The target was a nuclear transport factor 2 family protein from Brucella.

Target sequence: MNVETFLQADRLRHDAFIAGDTDVLNRLMADECLYIHTTGNIDRKDELINKIASRALIYHAIENSVDHAILYENNTAIIAGRLRMSLERTGIPAAVHIRYCCAWKHDTTGPQMISWQSTPLAAS

Starting nanobody, numbered sequentially along its chain: DVQLQASGGGSVQAGGSLRLSCVASQNIFDLLYMGWYRQVPGSQRERVALILFADIIYAGSVEGRFTISRDNAKNSIYLQMNNLKPEDSAVYYCRARLNRAYWGQGTQVTVSS

Modelled complex:
Amino acid sequence: MNVETFLQADRLRHDAFIAGDTDVLNRLMADECLYIHTTGNIDRKDELINKIASRALIYHAIENSVDHAILYENNTAIIAGRLRMSLERTGIPAAVHIRYCCAWKHDTTGPQMISWQSTPLAAS
Amino acid sequence: DVQLQASGGGSVQAGGSLRLSCVASQNIFDLLYMGWYRQVPGSQRERVALILFADIIYAGSVEGRFTISRDNAKNSIYLQMNNLKPEDSAVYYCRARLNRAYWGQGTQVTVSS
Repeated sequence: MNVETFLQADRLRHDAFIAGDTDVLNRLMADECLYIHTTGNIDRKDELINKIASRALIYHAIENSVDHAILYENNTAIIAGRLRMSLERTGIPAAVHIRYCCAWKHDTTGPQMISWQSTPLAAS
Repeated sequence: DVQLQASGGGSVQAGGSLRLSCVASQNIFDLLYMGWYRQVPGSQRERVALILFADIIYAGSVEGRFTISRDNAKNSIYLQMNNLKPEDSAVYYCRARLNRAYWGQGTQVTVSS
């Protein structure tokens, strides 16, 4: 397992967020995933996917810059980078610029994200 | 750039079978997200089958009837379509996702009742 596999999975997760593709999200997110939003609230996997499926949370665009990718024991990765996103939360538009850190594991079916956290960056 | 060449479409009666092929211009080993989509005029492209790492995902409407497979030695993916129905009629596209999405040219599948 190389780090590019996890980077590819993260790109596909962003694509699935924008598309509202819950089948892919169910596969790319671990059941135990902790997703911490820029607002500080935590969603578990089913909560997040339900928000996307119901369109209570809509991602319009995601621009990602990967700053660090660290591979452990060929089955775990930590990826840190920056996102610029446009999204809607319950119909209210937002544009955010964040530093993120996420962790991935790899099981027999492929990579699955186990955590996501972000910190707001100063306006640019 | 990756080039994708789809083929194998045609006309068949309901209940029949077809096998679609998609050849990539690059070695697709250790890649990727690859799959088949279809489009009826006036609608958005619908994902039919996807290889996602070591997993395969099918649209519910084709599960049990369609099989996606991969032959890395031939840089190809395939879609075996069995028990075809008129609603399967569409232009079928193969897709790969690397740094961006790459699409093959469509191949027409027409299923008559």

All structures and outcomes below were computed rather than measured, and stand as plausible but unverified predictions.

## Round 1: Ala54His

The predicted effect of Ala54His, in the binder's CDR2, on binding was neutral. Like alanine, histidine packed against Thr109 in a target loop and formed a backbone-to-backbone hydrogen bond with it. That bond needs no particular side chain, and the imidazole ring found no new partner. The starting design remained the current lead.

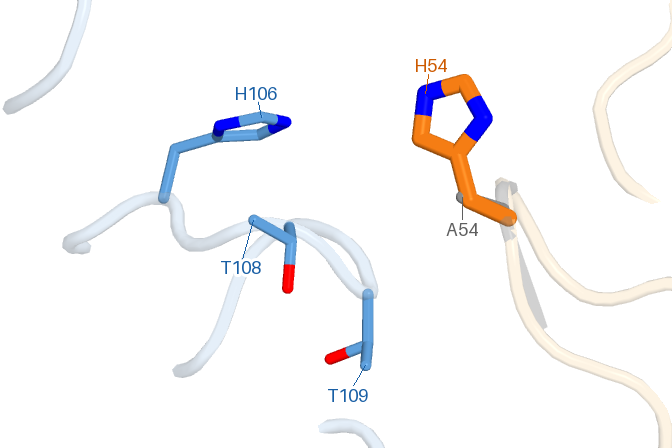
Ala54His near target His106, Thr108 and Thr109, with the old side chain in gray, the new one in orange and target residues in blue. The close-ups each come from a single predicted structure, whose polar contacts are dashed; only those that persist from model to model count as bonds in the text.

## Round 2: Tyr33Trp

Tyr33Trp, in CDR1, left the binder's modelled hold on the target looser than the current lead's. Tyrosine had rested on target Leu12. Tryptophan kept that contact, reached Gln8 and Ala9 on the same helix and hydrogen-bonded to Gln8. Although binder Arg95 also gained a salt bridge to target Asp15, binder Leu32, Phe53 and Ala54 each lost packing. The larger ring may have gained its contacts at its neighbors' expense.

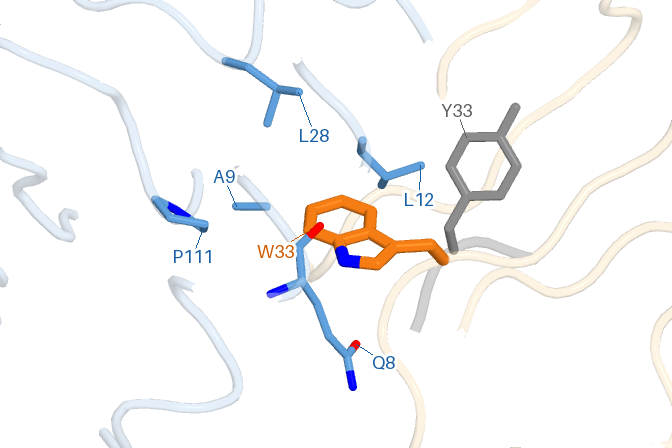
Tyr33Trp with target Gln8, Ala9, Leu12, Leu28 and Pro111.

## Round 3: Ala54Lys

The Ala54Lys variant was predicted to bind about as tightly as the current lead. The backbone hydrogen bond and packing with target Thr109 persisted, and the added positive charge formed no salt bridge. The site apparently had room for a long, flexible side chain but nothing to offer it.

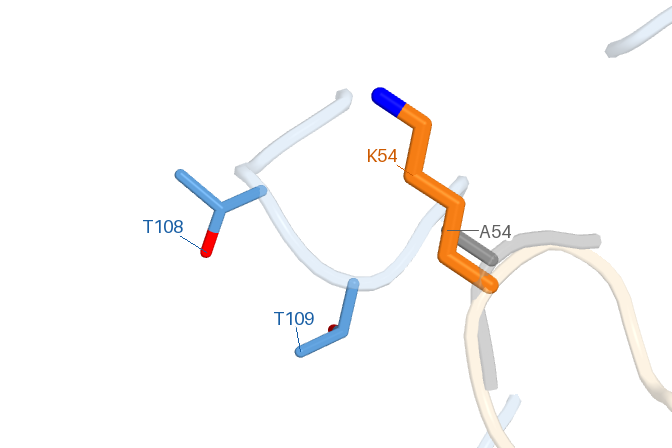
Ala54Lys beside target Thr108 and Thr109.

## Round 4: Arg97Tyr

The Arg97Tyr variant, altered in CDR3, showed poorer predicted binding. Arginine had packed on target Leu12 and formed a salt bridge with Asp15, while lying close to the like charge of target Arg11. Tyrosine removed that repulsion and still touched Leu12, but replaced the salt bridge with a hydrogen bond and packing. Binder Phe53 lost target Leu12, and binder Ile57 lost target Asp23, suggesting that the rigid ring disturbed the wider fit.

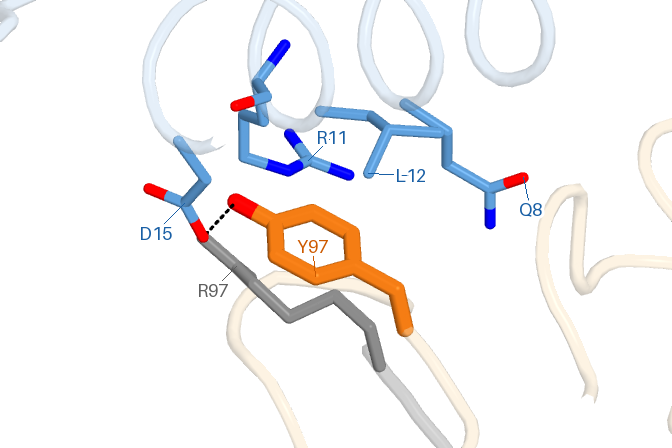
Arg97Tyr among target Gln8, Arg11, Leu12 and Asp15.

## Round 5: Tyr33Arg

Tyr33Arg was expected to compromise binding severely. The variant could not be placed reliably on the target, so its contacts were unknown. The mutation put a charged, flexible group where an aromatic ring had covered target Leu12, probably a poor match for that hydrophobic side chain.

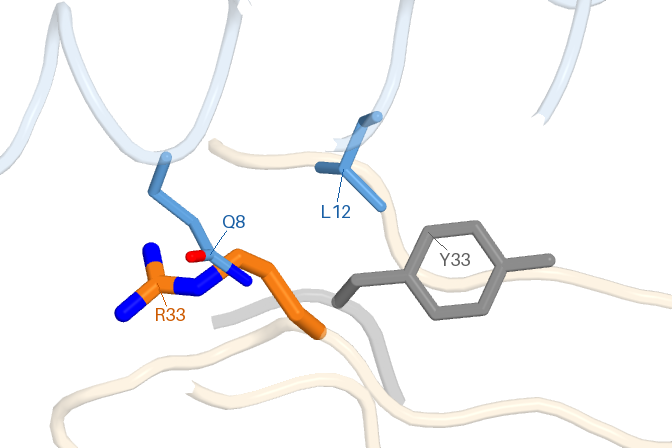
Tyr33Arg with target Gln8 and Leu12.

## Round 6: Phe53Val

The computed effect of Phe53Val, in CDR2, on binding was strongly negative, and no dependable binding geometry emerged. Phenylalanine had spanned target Thr5, Ala9, Leu12 and Leu28 on the helices and Pro111 on a strand. Valine is also hydrophobic, but was probably too short to fill this largely nonpolar site.

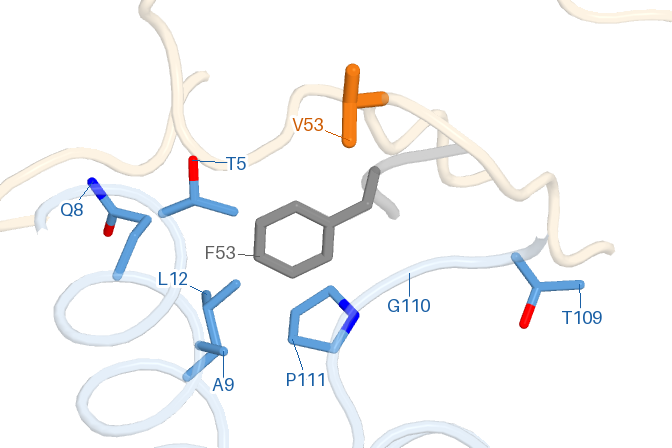
Phe53Val laid onto the earlier design's pose, with target Thr5, Ala9, Leu12 and Pro111 among the residues drawn.

## Round 7: Leu52Phe + Asp55Arg

Leu52Phe + Asp55Arg, both in CDR2, left the predicted hold far looser, with no trustworthy placement on the target. Binder Leu52 had packed against target Val24, Arg27 and Leu28, while binder Asp55 had formed a salt bridge with Arg27. Reversing that charge could have introduced repulsion, and phenylalanine could have crowded the helix, but the two effects could not be separated.

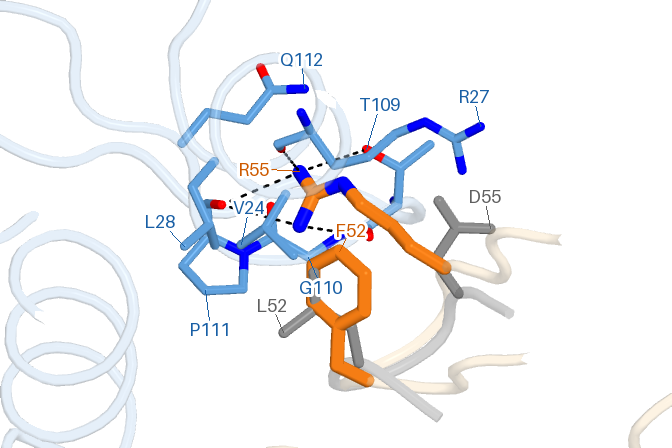
Leu52Phe + Asp55Arg near target Val24, Arg27, Leu28 and Pro111.

## Round 8: Leu32Ile + Leu98Met

The Leu32Ile + Leu98Met variant was modelled as binding about as tightly as the current lead. In CDR1, isoleucine retained leucine's packing on target Gln8 and added Leu12. In CDR3, Leu98 had only grazed target Gln8 and Arg11, and methionine merely brushed Arg11. These conservative swaps changed the chemistry little and were not carried forward.

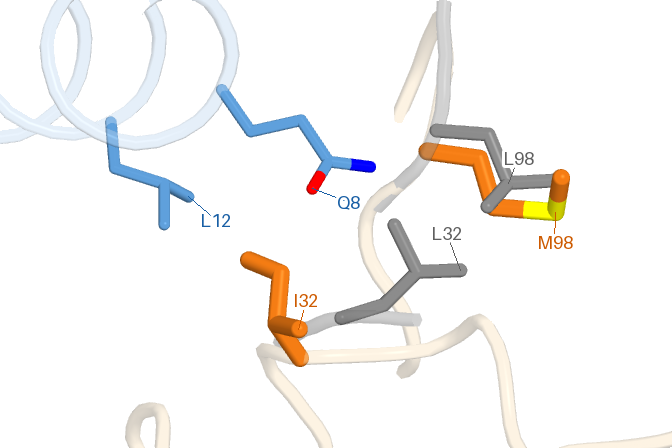
Leu32Ile + Leu98Met with target Gln8 and Leu12.

## Round 9: Tyr33Pro + Leu52Phe

The Tyr33Pro + Leu52Phe variant showed poorer computed binding. Proline touched target Gln8 instead of Leu12. Phenylalanine at binder position 52 reached target Leu12 and kept Leu28, but gave up Val24 and Arg27. Binder Phe53 and Arg97 also lost target Leu12, and a new salt bridge from binder Arg95 to target Asp15 evidently did not compensate. The hydrophobic packing had been rearranged, though neither mutation could be blamed alone.

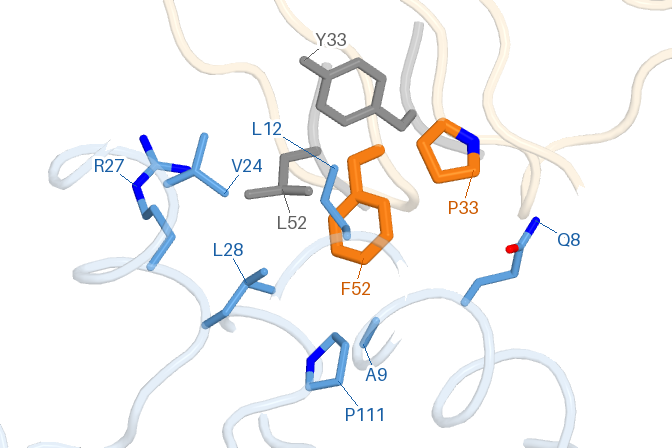
Tyr33Pro + Leu52Phe facing target Gln8, Leu12, Val24, Arg27 and Leu28.

## Round 10: Ala54Val

Ala54Val was expected to compromise binding. Valine still packed on target Thr109, but the backbone hydrogen bond disappeared with nothing to replace it. Unlike histidine and lysine, valine branches right next to the main chain, which may have kept the two backbones from pairing.

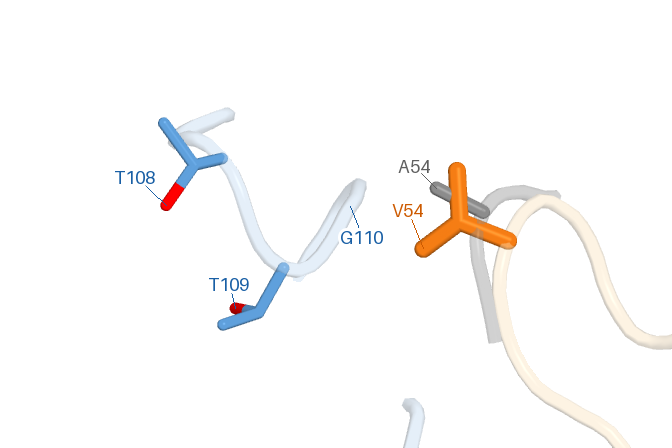
Ala54Val beside target Thr108, Thr109 and Gly110.

## Round 11: Phe29Gly + Arg97Asn

The predicted effect of Phe29Gly + Arg97Asn on binding was positive, and the variant became the current lead. Position 29, in CDR1, made no lasting target contact with either residue, though glycine may have let the loop relax. Asn97 kept the packing on target Leu12, shedding both the Asp15 salt bridge and the repulsion from target Arg11. Tyrosine had also removed the charge, so any benefit here probably required a compact side chain too.

Binder Phe53 gained target Gly110 but lost Thr5, Ala9 and Leu12. The contacts therefore did not fully explain the improvement, and neither mutation could be credited alone.

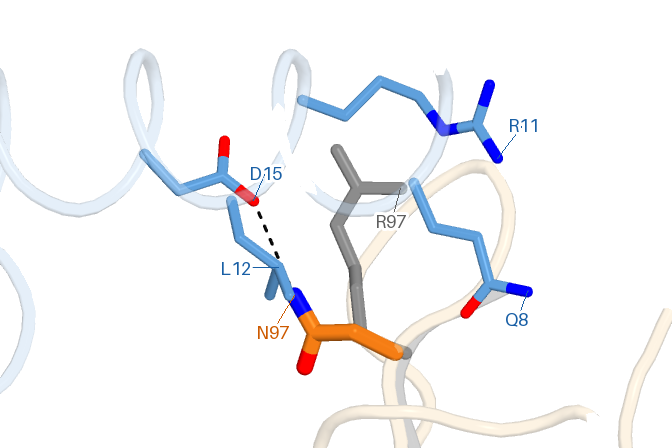
Arg97Asn among target Gln8, Arg11, Leu12 and Asp15.

## Round 12: Leu32Asn

Leu32Asn left the modelled hold tighter and was carried forward into the current lead. Leucine had been packing on target Thr5 and Gln8, with a backbone hydrogen bond to Gln8. Asparagine gave up the packing and hydrogen-bonded to Gln8, a natural pairing of amides. Binder Phe53 left target Gly110 and recovered Thr5, Ala9 and Leu12, so part of the gain may have come from letting that ring settle back against the helix.

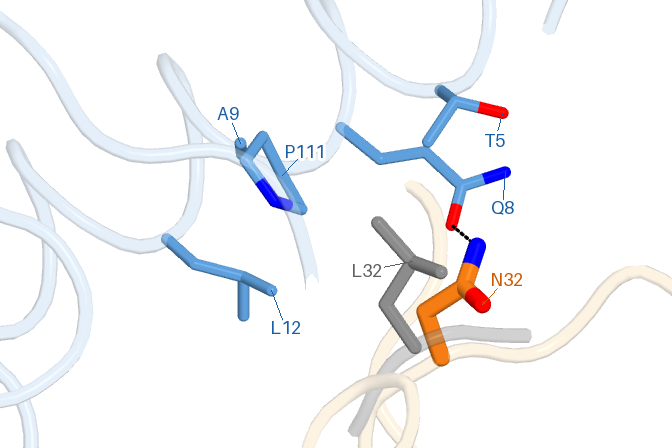
Leu32Asn with target Thr5, Gln8, Ala9, Leu12 and Pro111.

## Round 13: Asn32Thr + Phe53Val

The Asn32Thr + Phe53Val variant was predicted to bind far less tightly than the current lead. The binder shifted: Thr32 hydrogen-bonded to target Asp15 instead of Gln8, and Val53 only skimmed Gln8. Binder Leu52 lost its packing, while binder Tyr33 moved to target Asp15, Ala19 and Asp21. Phe53Val alone had been very damaging in round 6, making the missing ring the likelier cause.

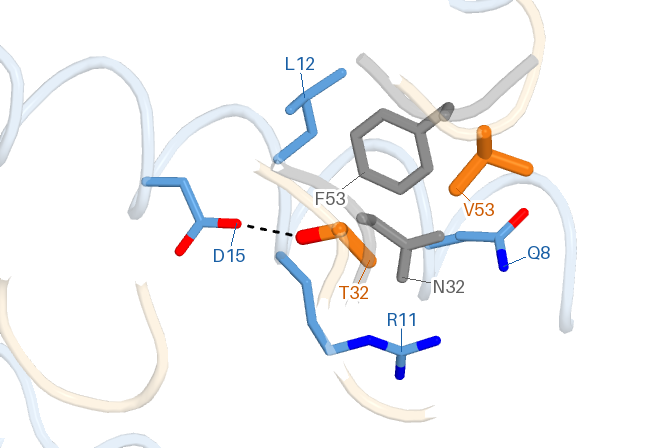
Asn32Thr + Phe53Val, with the old binder laid onto the new pose, near target Gln8, Arg11, Leu12 and Asp15.

## Round 14: Ala54Glu

The Ala54Glu variant showed essentially unchanged predicted binding and was not kept. Glutamate packed on target Thr109 and, like valine, lost the backbone hydrogen bond. It also gained a hydrogen bond to target His106, however, which may have balanced the loss.

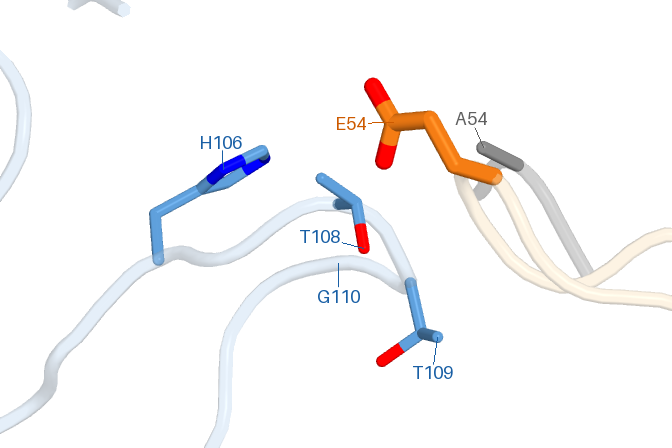
Ala54Glu near target His106, Thr108, Thr109 and Gly110.

## Round 15: Leu52Ala

Leu52Ala was expected to weaken binding greatly. Leucine had covered target Val24, Arg27 and Leu28, whereas alanine scarcely reached Arg27. The neighboring binder Phe53 also lost target Ala9, Leu12 and Leu28, and new packing by binder Tyr33 and Arg47 did not make up for it. Leu52 and Phe53 appeared to work as one hydrophobic unit, with the leucine supporting the ring.

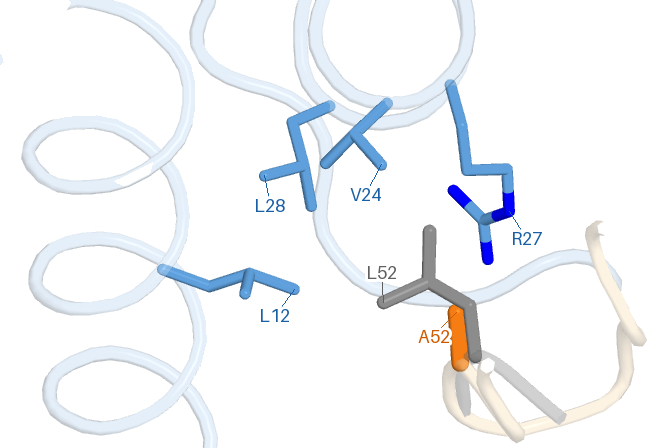
Leu52Ala facing target Leu12, Val24, Arg27 and Leu28.

## Round 16: Tyr33Val + Ile57Asp

The modelled effect of Tyr33Val + Ile57Asp on binding was strongly negative, and the complex had no reliable arrangement. Valine removed the ring that had lain on target Leu12. In CDR2, aspartate placed a negative charge where isoleucine had lightly touched target Asp23. Lost packing, charge repulsion or both could have been responsible.

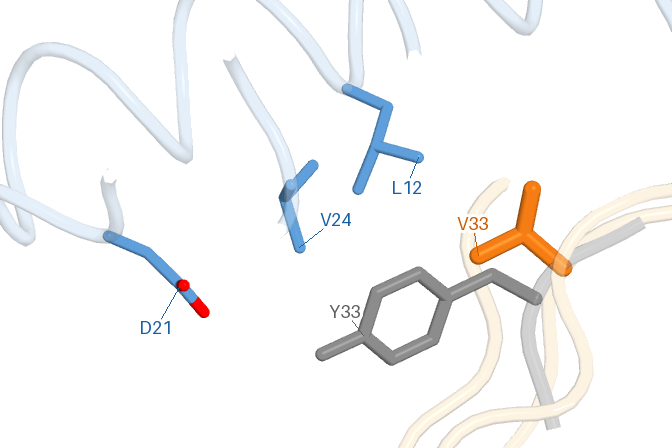
Tyr33Val with target Leu12, Asp21 and Val24.

## Round 17: Phe53Pro + Ala54Ser

Phe53Pro + Ala54Ser left the computed hold looser. Proline packed only on target Gln8, abandoning the hydrophobic site, and serine kept no stable contact with the target. The binder moved much as in round 13, with its Tyr33 reaching target Asp15, Ala19 and Asp21 and its Leu52 leaving target Val24 and Arg27. The recurring shift suggested that Phe53 set the binder's position, although serine's share was unresolved.

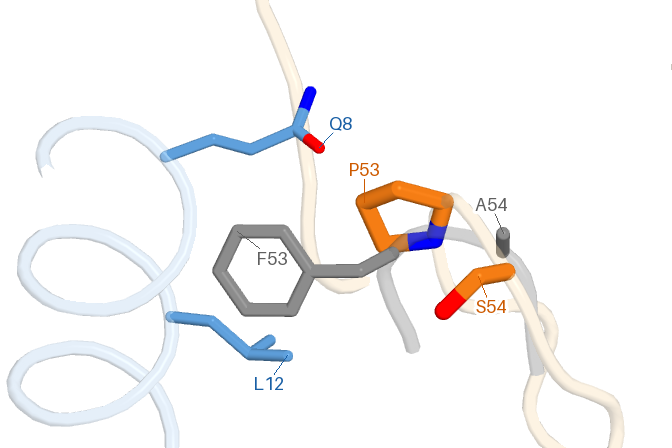
Phe53Pro + Ala54Ser, with the old binder laid onto the new pose, near target Gln8 and Leu12.

## Round 18: Asp30Val

The Asp30Val variant, altered in CDR1, was predicted to bind more tightly than the current lead and replaced it. Asp30 had made a backbone hydrogen bond to target Gln8, while valine had no persistent target contact. Instead, binder Gly29 and Asn97 gained backbone hydrogen bonds to Gln8, and binder Ile57 gained packing on target Val24. The benefit seemed indirect, perhaps arising from a change in the loop's shape.

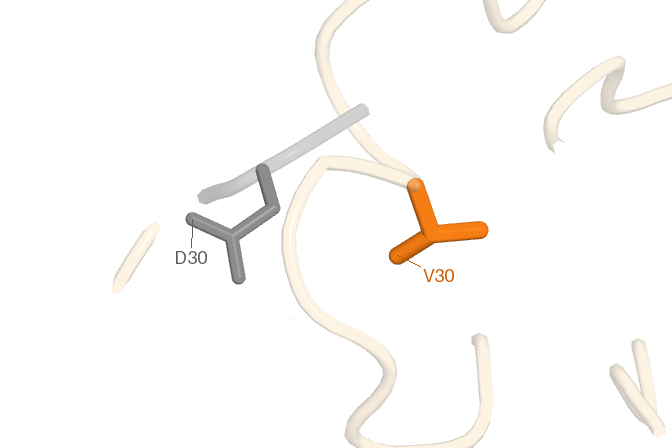
Asp30Val, with the old binder laid onto the new pose and no target residue close enough to be drawn.

## Round 19: Ile57Glu + Asn97Trp

The Ile57Glu + Asn97Trp variant showed far poorer predicted binding and could not be positioned with confidence. Binder Ile57 had packed on target Asp23, Val24 and Arg27, so glutamate brought a negative charge toward Asp23. Binder Asn97 had fitted against target Leu12 while hydrogen-bonding to Gln8 and Asp15, a spot where tryptophan may have been too bulky. Both concerns echoed earlier rounds, but neither was isolated.

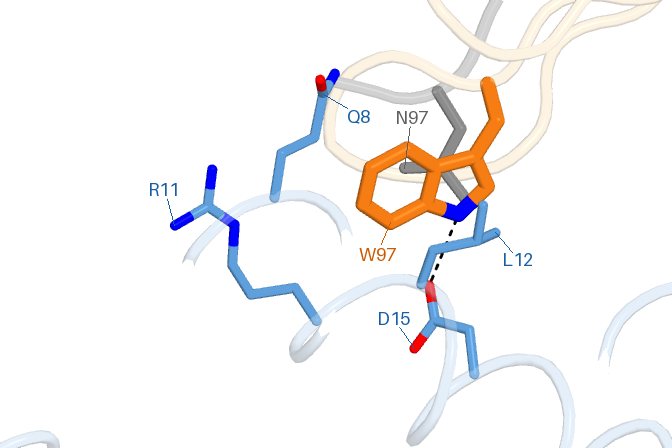
Asn97Trp among target Gln8, Arg11, Leu12 and Asp15.

## The best design and what the target favored

The best design was the lead from round 18, carrying Phe29Gly + Asp30Val + Leu32Asn + Arg97Asn. Its predicted binding was far better than that of the starting nanobody, and its interface was modelled with confidence.

Final sequence: DVQLQASGGGSVQAGGSLRLSCVASQNIGVLNYMGWYRQVPGSQRERVALILFADIIYAGSVEGRFTISRDNAKNSIYLQMNNLKPEDSAVYYCRANLNRAYWGQGTQVTVSS

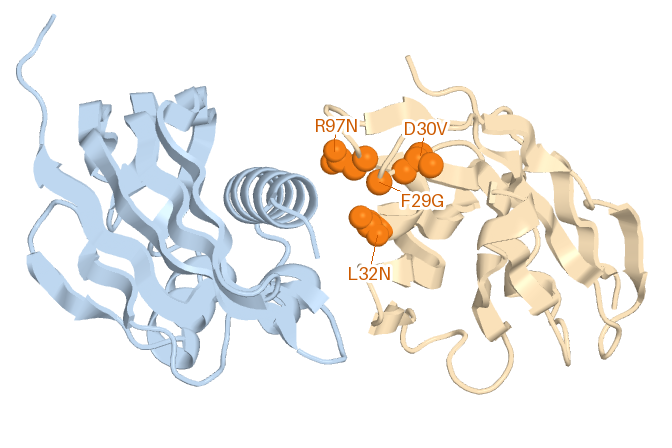
The whole final complex, with the target in pale blue, the binder in pale orange and the side chains that differ from the start as orange spheres.

Above all, the predictions favored a well-filled hydrophobic center: binder Phe53 across target Thr5, Ala9, Leu12, Leu28 and Pro111, binder Leu52 against target Val24, Arg27 and Leu28, and binder Tyr33 on target Leu12. Every variant that altered one of these binder residues fared worse, whether the replacement was smaller, larger or charged.

Around that center, they favored compact, neutral residues. Binder Asn32 and Asn97 and the backbone of Gly29 hydrogen-bonded to target Gln8, and Asn97 also reached target Asp15 without placing a positive charge beside target Arg11. The best design retained salt bridges from binder Asp55 to target Arg27 and from the binder's framework Arg47 to target Asp21 and Asp23, although neither was tested alone. Binder position 54 tolerated varied side chains, provided it kept a hydrogen bond to target Thr109 or His106.

The predictions argued against shrinking binder Leu52 or Phe53, placing valine at position 54 or putting an aromatic ring at position 97. On the weaker evidence of paired mutations, they also favored keeping binder position 55 acidic and position 57 hydrophobic, with no negative charge facing target Asp23.